Side-chain substitutions in a minibinder against an HTH domain-containing protein

The binder covered an extended strand of its target, an HTH domain-containing protein from Gammaproteobacteria, together with the helices beside that strand. Two strands of the 89-residue binder paired with the target strand, while the binder's second helix lay against the target helices.

Target sequence: MIKRLELLRHVAEQQGTLNTRQLAQSLGRDYKNVHTDVSALEEFGLIEKGEKGVLTVPYDEIVIHAGLTEAA

Starting binder: HSKKENFEFTIFKKDEEGDEEEYKEIKKEIRKFIKIAEEALKEEEEEEKKGEGKKKINGSIYFKKKGQEKEVQMSASEIIRILRLLFDL

Structure prediction before any mutation:
Amino acid sequence: MIKRLELLRHVAEQQGTLNTRQLAQSLGRDYKNVHTDVSALEEFGLIEKGEKGVLTVPYDEIVIHAGLTEAA
Amino acid sequence: HSKKENFEFTIFKKDEEGDEEEYKEIKKEIRKFIKIAEEALKEEEEEEKKGEGKKKINGSIYFKKKGQEKEVQMSASEIIRILRLLFDL
């Protein structure tokens, strides 16, 4: 099971209702590890913190596109 | 002319559940991309030392919400890091 993807999905299902502590409780995971995961996801913009620290996934779809390009 | 190889990874989609087999297939593609990208980064560093530095990997993350799309450009290093983070690689 991919834990950080499960975390992201759970936040999206609960949009704006859980802070990091509550998320850890809901997932049954250690707070310290969840806090680390949330911070990393926030750095990339996949999760945002709102008022009172509640977590949201602000987008409906996130896609990474990467290409190998030789110089022109 | 340029030769291009493109990779596209949907890392999140609201209201869709992925299953373990789909994620295993995506992880295989991500490992393939990371191997190519790390080799390209090493080659870029060697070319920089010779003063020939050229960017070989370009990427973006697309954040989509009904009728809107935001593109944020990412370096190869950033793409590798987020993919390793999300897919436990």
């Amino acid at each position: 099971m991919i834990k950080r993807l499960e975390l992201l999905r759970h936040v999206a299902e609960q949009q704006g209702t859980l802070n990091t502590r509550q998320l850890a409780q809901s997932l049954g995971r250690d707070y310290k590890n969840v806090h680390t995961d949330v911070s990393a996801l926030e750095e990339f913009g996949l999760i945002e913190k709102g008022e009172k620290g509640v977590l949201t996934v602000p987008y409906d779809e996130i896609v990474i596109h990467a290409g190998l390009t030789e110089a022109a | 002319h340029s030769k291009k190889e493109n990779f596209e990874f949907t890392i999140f989609k609201k209201d869709e559940e992925g299953d373990e087999e789909e994620y295993k297939e995506i992880k295989k593609e991500i490992r393939k991309f990371i191997k190519i990208a790390e080799e390209a980064l090493k080659e870029e560093e060697e070319e920089e030392k010779k003063g020939e530095g050229k960017k070989k990997i370009n990427g973006s993350i697309y954040f989509k919400k009904k009728g809107q799309e935001k593109e944020v450009q990412m370096s190869a290093s950033e793409i590798i890091r987020i993919l390793r983070l999300l897919f436990d690689l």

All structures and outcomes here were predicted by a computer model, and none was measured. Substitutions always refer to the binder, and each candidate was made from the running best and compared with it.

The first candidate combined E5I and L85F, and predicted affinity was essentially unchanged. Position 5, in the first strand, kept its backbone hydrogen bond to target L68. In the second helix, F85 retained the leucine's contacts with target R4, A40 and F44 and also reached D37 and L41. The wider coverage brought no net gain in this pairing, so the starting design stayed.

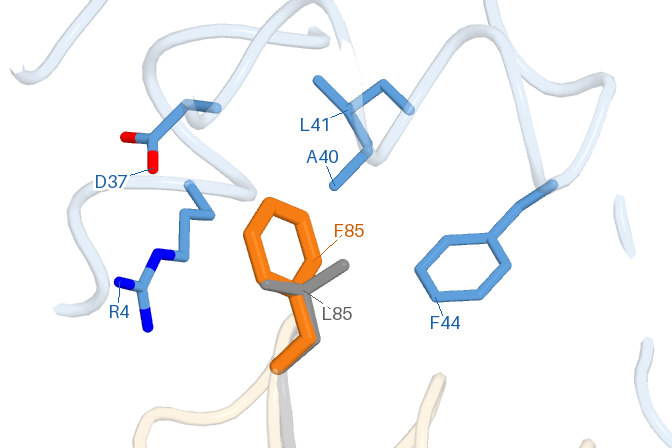
L85F beside target R4, D37, A40, L41 and F44, with the old side chain gray, the new one orange and the target's residues blue. In every panel, a dashed line is a polar contact in that particular model; the text follows the consensus of the predictions, so the two can differ.

E8A with F63D was predicted to bind worse. Binder F63, in the second strand, had rested against target G45, L46, Y59 and I62. Aspartate kept only Y59 of these and put a negative charge near target D60, which probably hurt. Alanine at 8 also gave up most of the contact with target V63.

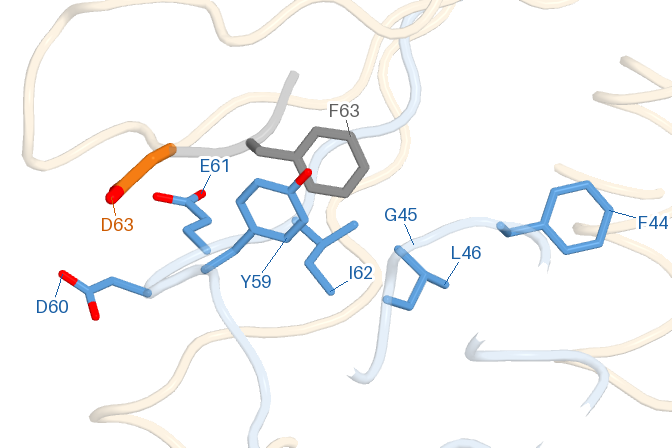
F63D among target G45, L46, Y59, D60 and I62.

For K56R with L85F, the predicted effect was positive. Loop residue R56 made the same backbone bond to target T69 as the lysine, and F85 again extended to target D37 and L41. The larger ring plausibly filled that helical surface better, although the earlier tie suggests that the accompanying substitution mattered too. Both were carried forward.

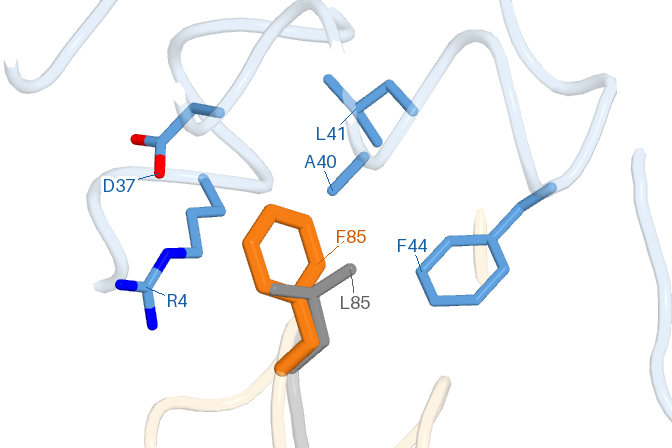
L85F with target R4, D37, A40, L41 and F44.

Predicted affinity fell with G59L and K70M. Leucine in the second strand gained contact with target A66, while position 70 only grazed target Y59 with either side chain. Elsewhere, binder F12 lost target A12 and binder L86 lost target L46, so accommodating the leucine may have disturbed the fit.

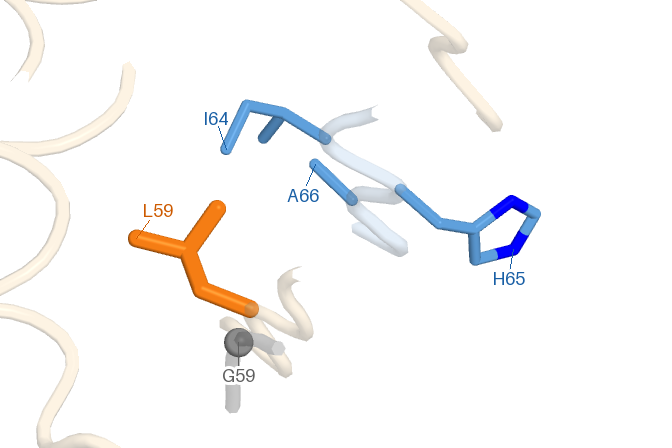
G59L next to target I64, H65 and A66.

F12L plus K13V was inferior by the score. Binder F12 had nestled among target L8, A12, V57, D60 and I62, with a backbone bond to I62. Leucine lost those contacts, while V13 took over L8, V57 and D60. The first strand seemed to have slipped in register, leaving a small valine where the ring had been.

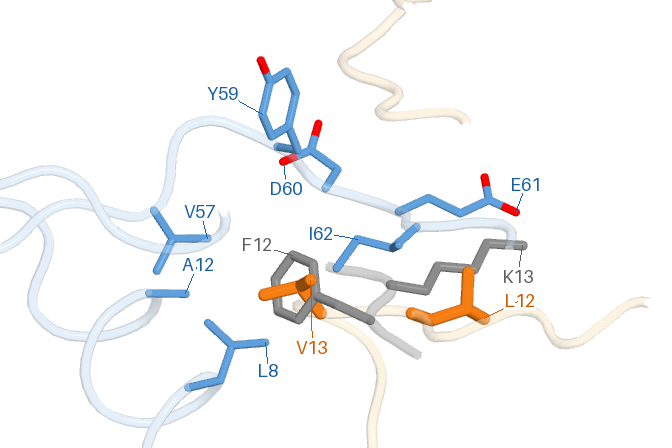
F12L and K13V near target L8, A12, V57, D60 and I62.

I61Y with F85D was predicted to bind far worse. Aspartate formed a salt bridge with target R4 but abandoned D37, A40, L41 and F44, and the bridge from binder D88 to R4 disappeared. Tyrosine at 61 exchanged contact with target I62 for a hydrogen bond to the backbone of target F44. The new polar bonds apparently could not repay the lost hydrophobic contact.

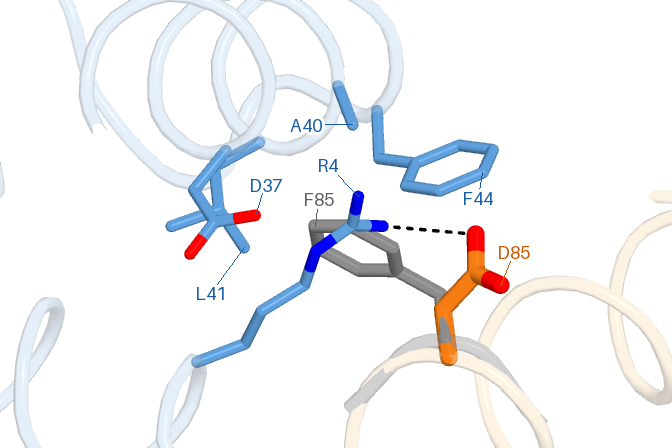
F85D facing target R4, D37, A40, L41 and F44.

A40E and F85I had a strongly negative predicted effect. Isoleucine no longer reached target D37 or L41, and glutamate in the first helix lost the alanine's faint contact with target L68. The starting leucine had covered the same residues as I85, so lost reach seems an incomplete explanation. The branched side chain or the new charge may have contributed.

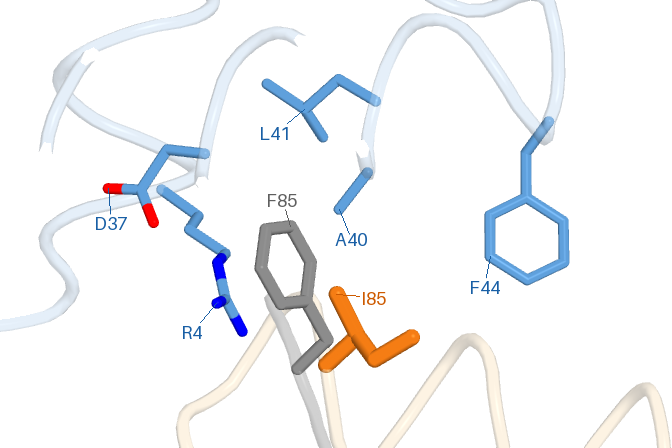
F85I against target R4, D37, A40, L41 and F44.

With F7E and L86K, predicted affinity dropped steeply, and the model could not place the binder reliably. Binder F7 had been backbone-bonded to target A66, and binder L86 had touched target L5 and L46. Charges would probably suit these hydrophobic surroundings poorly, but there were no dependable new contacts to inspect.

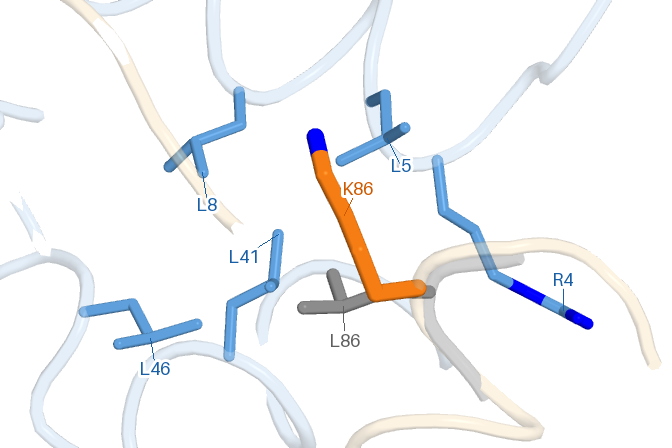
L86K, overlaid on the earlier design's pose, near target R4, L5, L8, L41 and L46.

The candidate carrying I57M, I61L and I79L was predicted to bind worse. Methionine added target G67 to the existing L68 contact, and L79 still touched target I64. Leucine at 61 kept target I64 but lost I62, hinting that isoleucine's shape suited the second strand better.

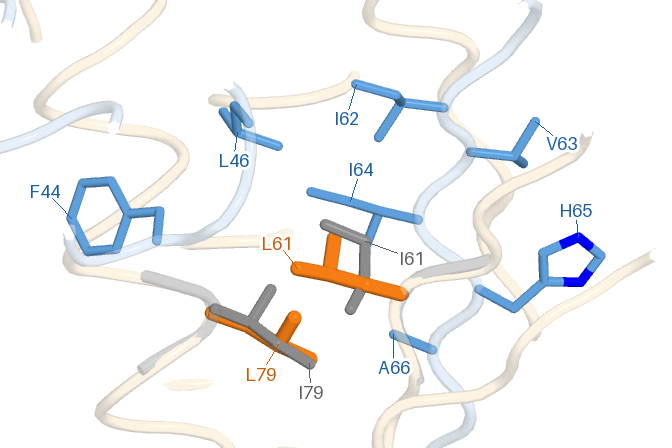
I61L and I79L around target F44, L46, I62 and I64.

K13Y with I57V also lowered predicted affinity. The lysine had touched only target E61, whereas tyrosine spread over L8, V57 and Y59 through I62. Meanwhile binder F12 lost target L8 and A12, so the new ring seemed to displace its neighbor. Valine at 57 retained target L68.

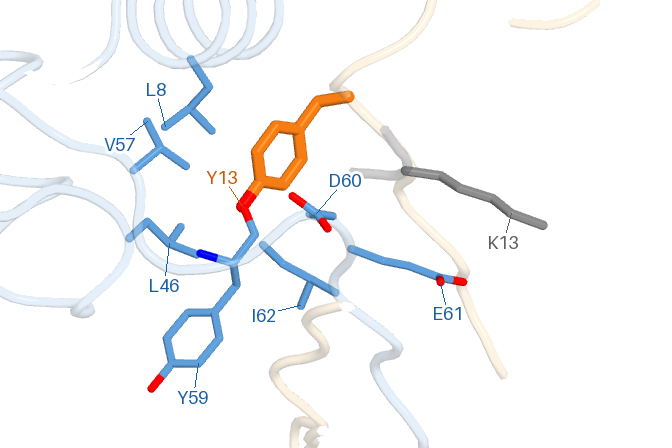
K13Y among target L8, V57, Y59, D60, E61 and I62, with the old binder overlaid on the new pose.

The predicted effect of F9M and I36V was negative. Methionine preserved the backbone bond to target I64, but the shorter valine in the first helix hardly reached target L68, which binder I57 also lost. Thinner hydrophobic cover over that leucine was a possible cause.

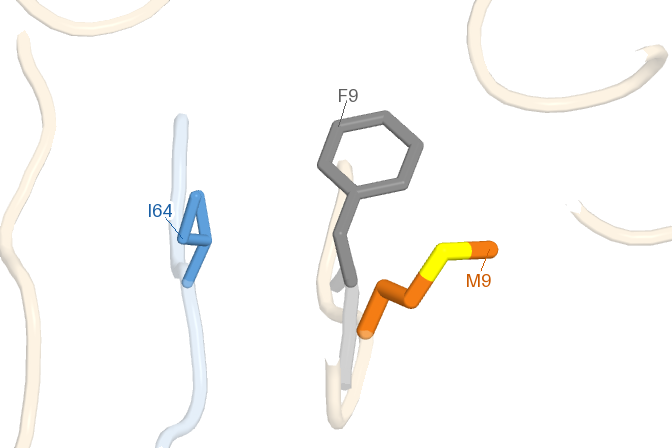
F9M beside target I64.

E8P, F12Y and L86F together were inferior by the score. Proline lost the glutamate's hydrogen bond to target H65 and its contact with V63, and proline generally fits strands poorly. Y12 kept most of the phenylalanine's contacts but lost target V57. F86 added target R4 and L41, though neighboring binder F87 lost target L5.

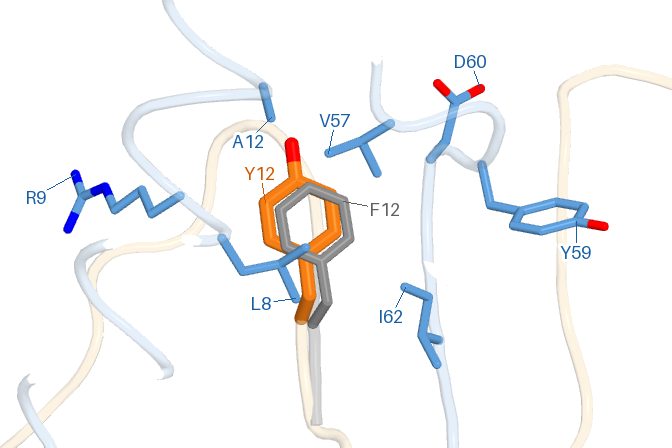
F12Y with target L8, A12, V57, D60 and I62.

Predicted affinity rose with E78R and I82L, both in the second helix. The glutamate had made no lasting target contact, whereas arginine formed a salt bridge with target E43, bonded to its backbone and leaned on F44. L82 touched target I64 as well as F44. Matching the target's acidic residue was an attractive explanation, though neither substitution was tried alone. This became the running best.

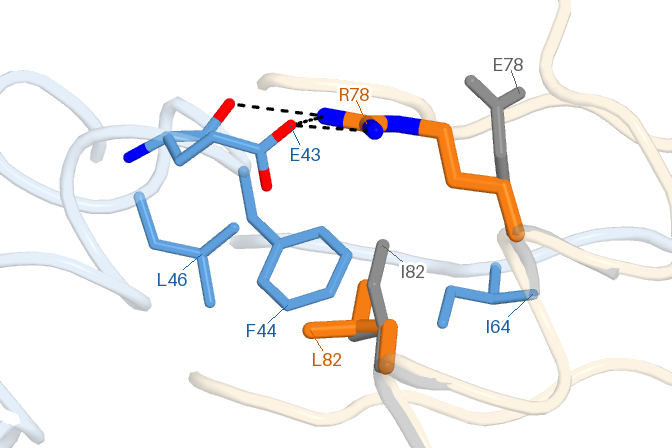
I82L and E78R by target E43, F44, L46 and I64.

E5I, E8I and K55N gave a candidate predicted to bind worse. Position 5 kept its backbone bond to target L68, position 8 moved from target V63 to H65, and loop position 55 remained unengaged. Binder R78 lost its salt bridge to target E43, which may have mattered, though the local changes did not explain why.

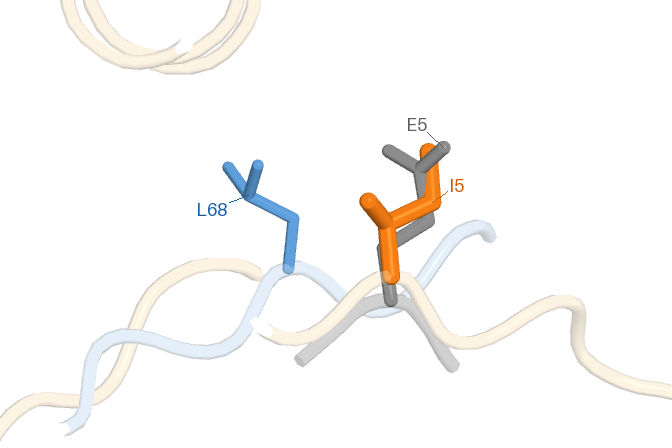
E5I next to target L68.

For A40L, F63H and R78M, the predicted effect was negative. Leucine gained target L68 and E70. Histidine, however, hydrogen-bonded to target Y59 while losing G45 and I62, and methionine kept target F44 but lost both bonds to E43. Either loss could have outweighed the gain.

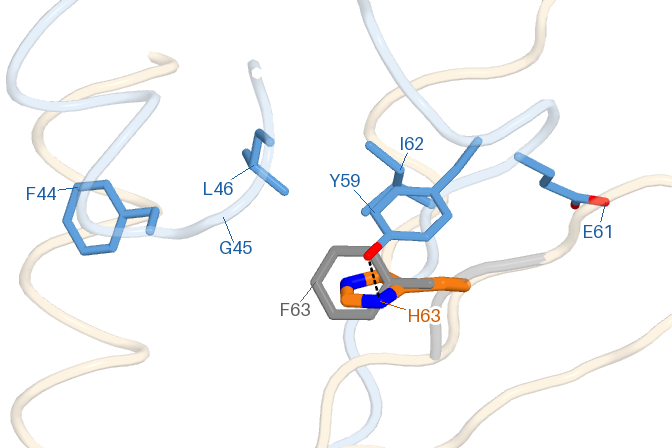
F63H near target G45, L46, Y59 and I62.

E5K with F63R lowered predicted affinity. Lysine maintained the backbone bond to target L68. Arginine still touched target Y59 and I62 and hydrogen-bonded to the backbone of G45. Like aspartate and histidine, it may have been too polar for the phenylalanine's niche.

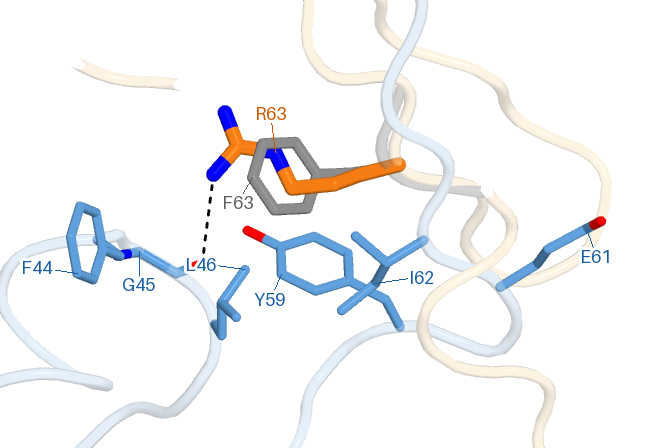
F63R among target G45, L46, Y59 and I62.

R56Y plus I79L was inferior by the score. Tyrosine lay against target T69 while keeping the backbone bond, and position 79 still met target I64. Binder I61 lost both target I62 and I64, so altered packing nearby was a possible cause.

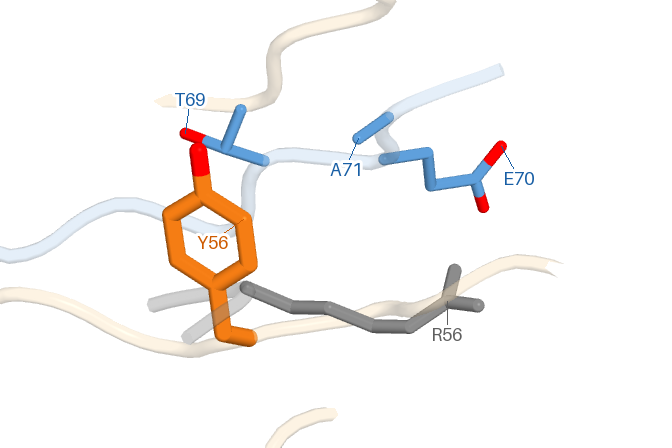
R56Y alongside target T69, E70 and A71.

E5I with I61V was predicted to bind worse. Isoleucine at 5 added side-chain contact with target L68, but valine at 61 only skimmed target I62 and I64. Removing a carbon there probably loosened the hydrophobic fit.

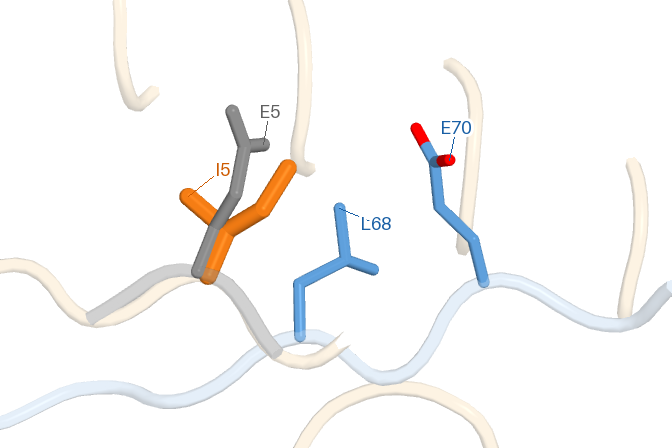
E5I near target L68 and E70.

The combination of S2H, I11L and R81V was superior by the score. Histidine lost the serine's faint contact with target T69 through A71, and valine in the second helix largely withdrew from target F44. L11 kept the isoleucine's backbone bond to target I62 and its contacts with I62 and I64. Binder F9 gained side-chain contact with I64 while binder L82 and L83 lost it, so the contacts did not clearly explain the improvement. All three substitutions were kept.

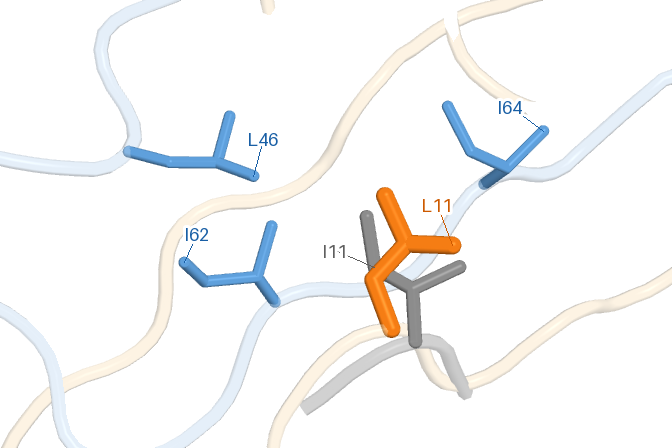
I11L beside target L46, I62 and I64.

That candidate was the overall best. It carried S2H, I11L, K56R, E78R, R81V, I82L and L85F, had a confidently modelled interface, and was predicted to bind far better than the starting design.

Final binder: HHKKENFEFTLFKKDEEGDEEEYKEIKKEIRKFIKIAEEALKEEEEEEKKGEGKKRINGSIYFKKKGQEKEVQMSASRIIVLLRFLFDL

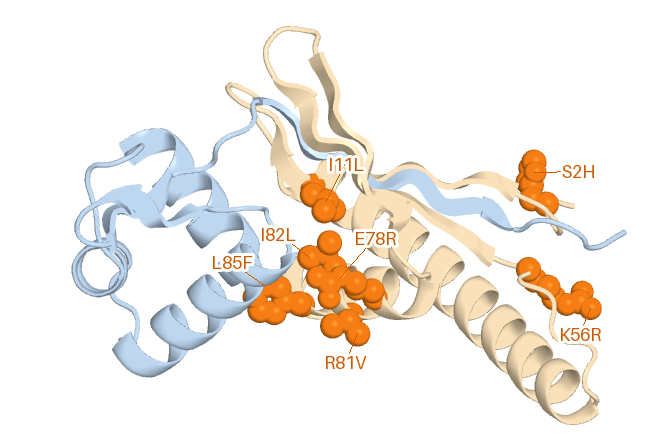
The whole final complex, with the target pale blue, the binder pale orange and the side chains that differ from the start as orange spheres.

Substitutions always came in groups, so preferences at single positions remain inferences. The predictions favored two binder strands backbone-bonded along target D60 through T69, backed by well-fitted hydrophobic side chains. These were phenylalanine at 12 for target L8, A12 and V57, leucine at 11 and isoleucine at 61 for target I62 and I64, and phenylalanine at 63 for target G45, Y59 and I62. In the second helix they favored phenylalanine at 85 reaching target D37 and L41, leucine at 86 against target L5, and leucine at 82 against target F44. Charges fitted where they had partners, with binder R78 at target E43 and binder D88 at target R4.

The predictions argued against polar or charged replacements at 63, 85 and 86, smaller side chains at 12, 61 and 85, proline in the first strand, and a ring at 13 competing with binder F12. An added hydrogen bond or salt bridge generally did not pay when it came at the expense of hydrophobic contact.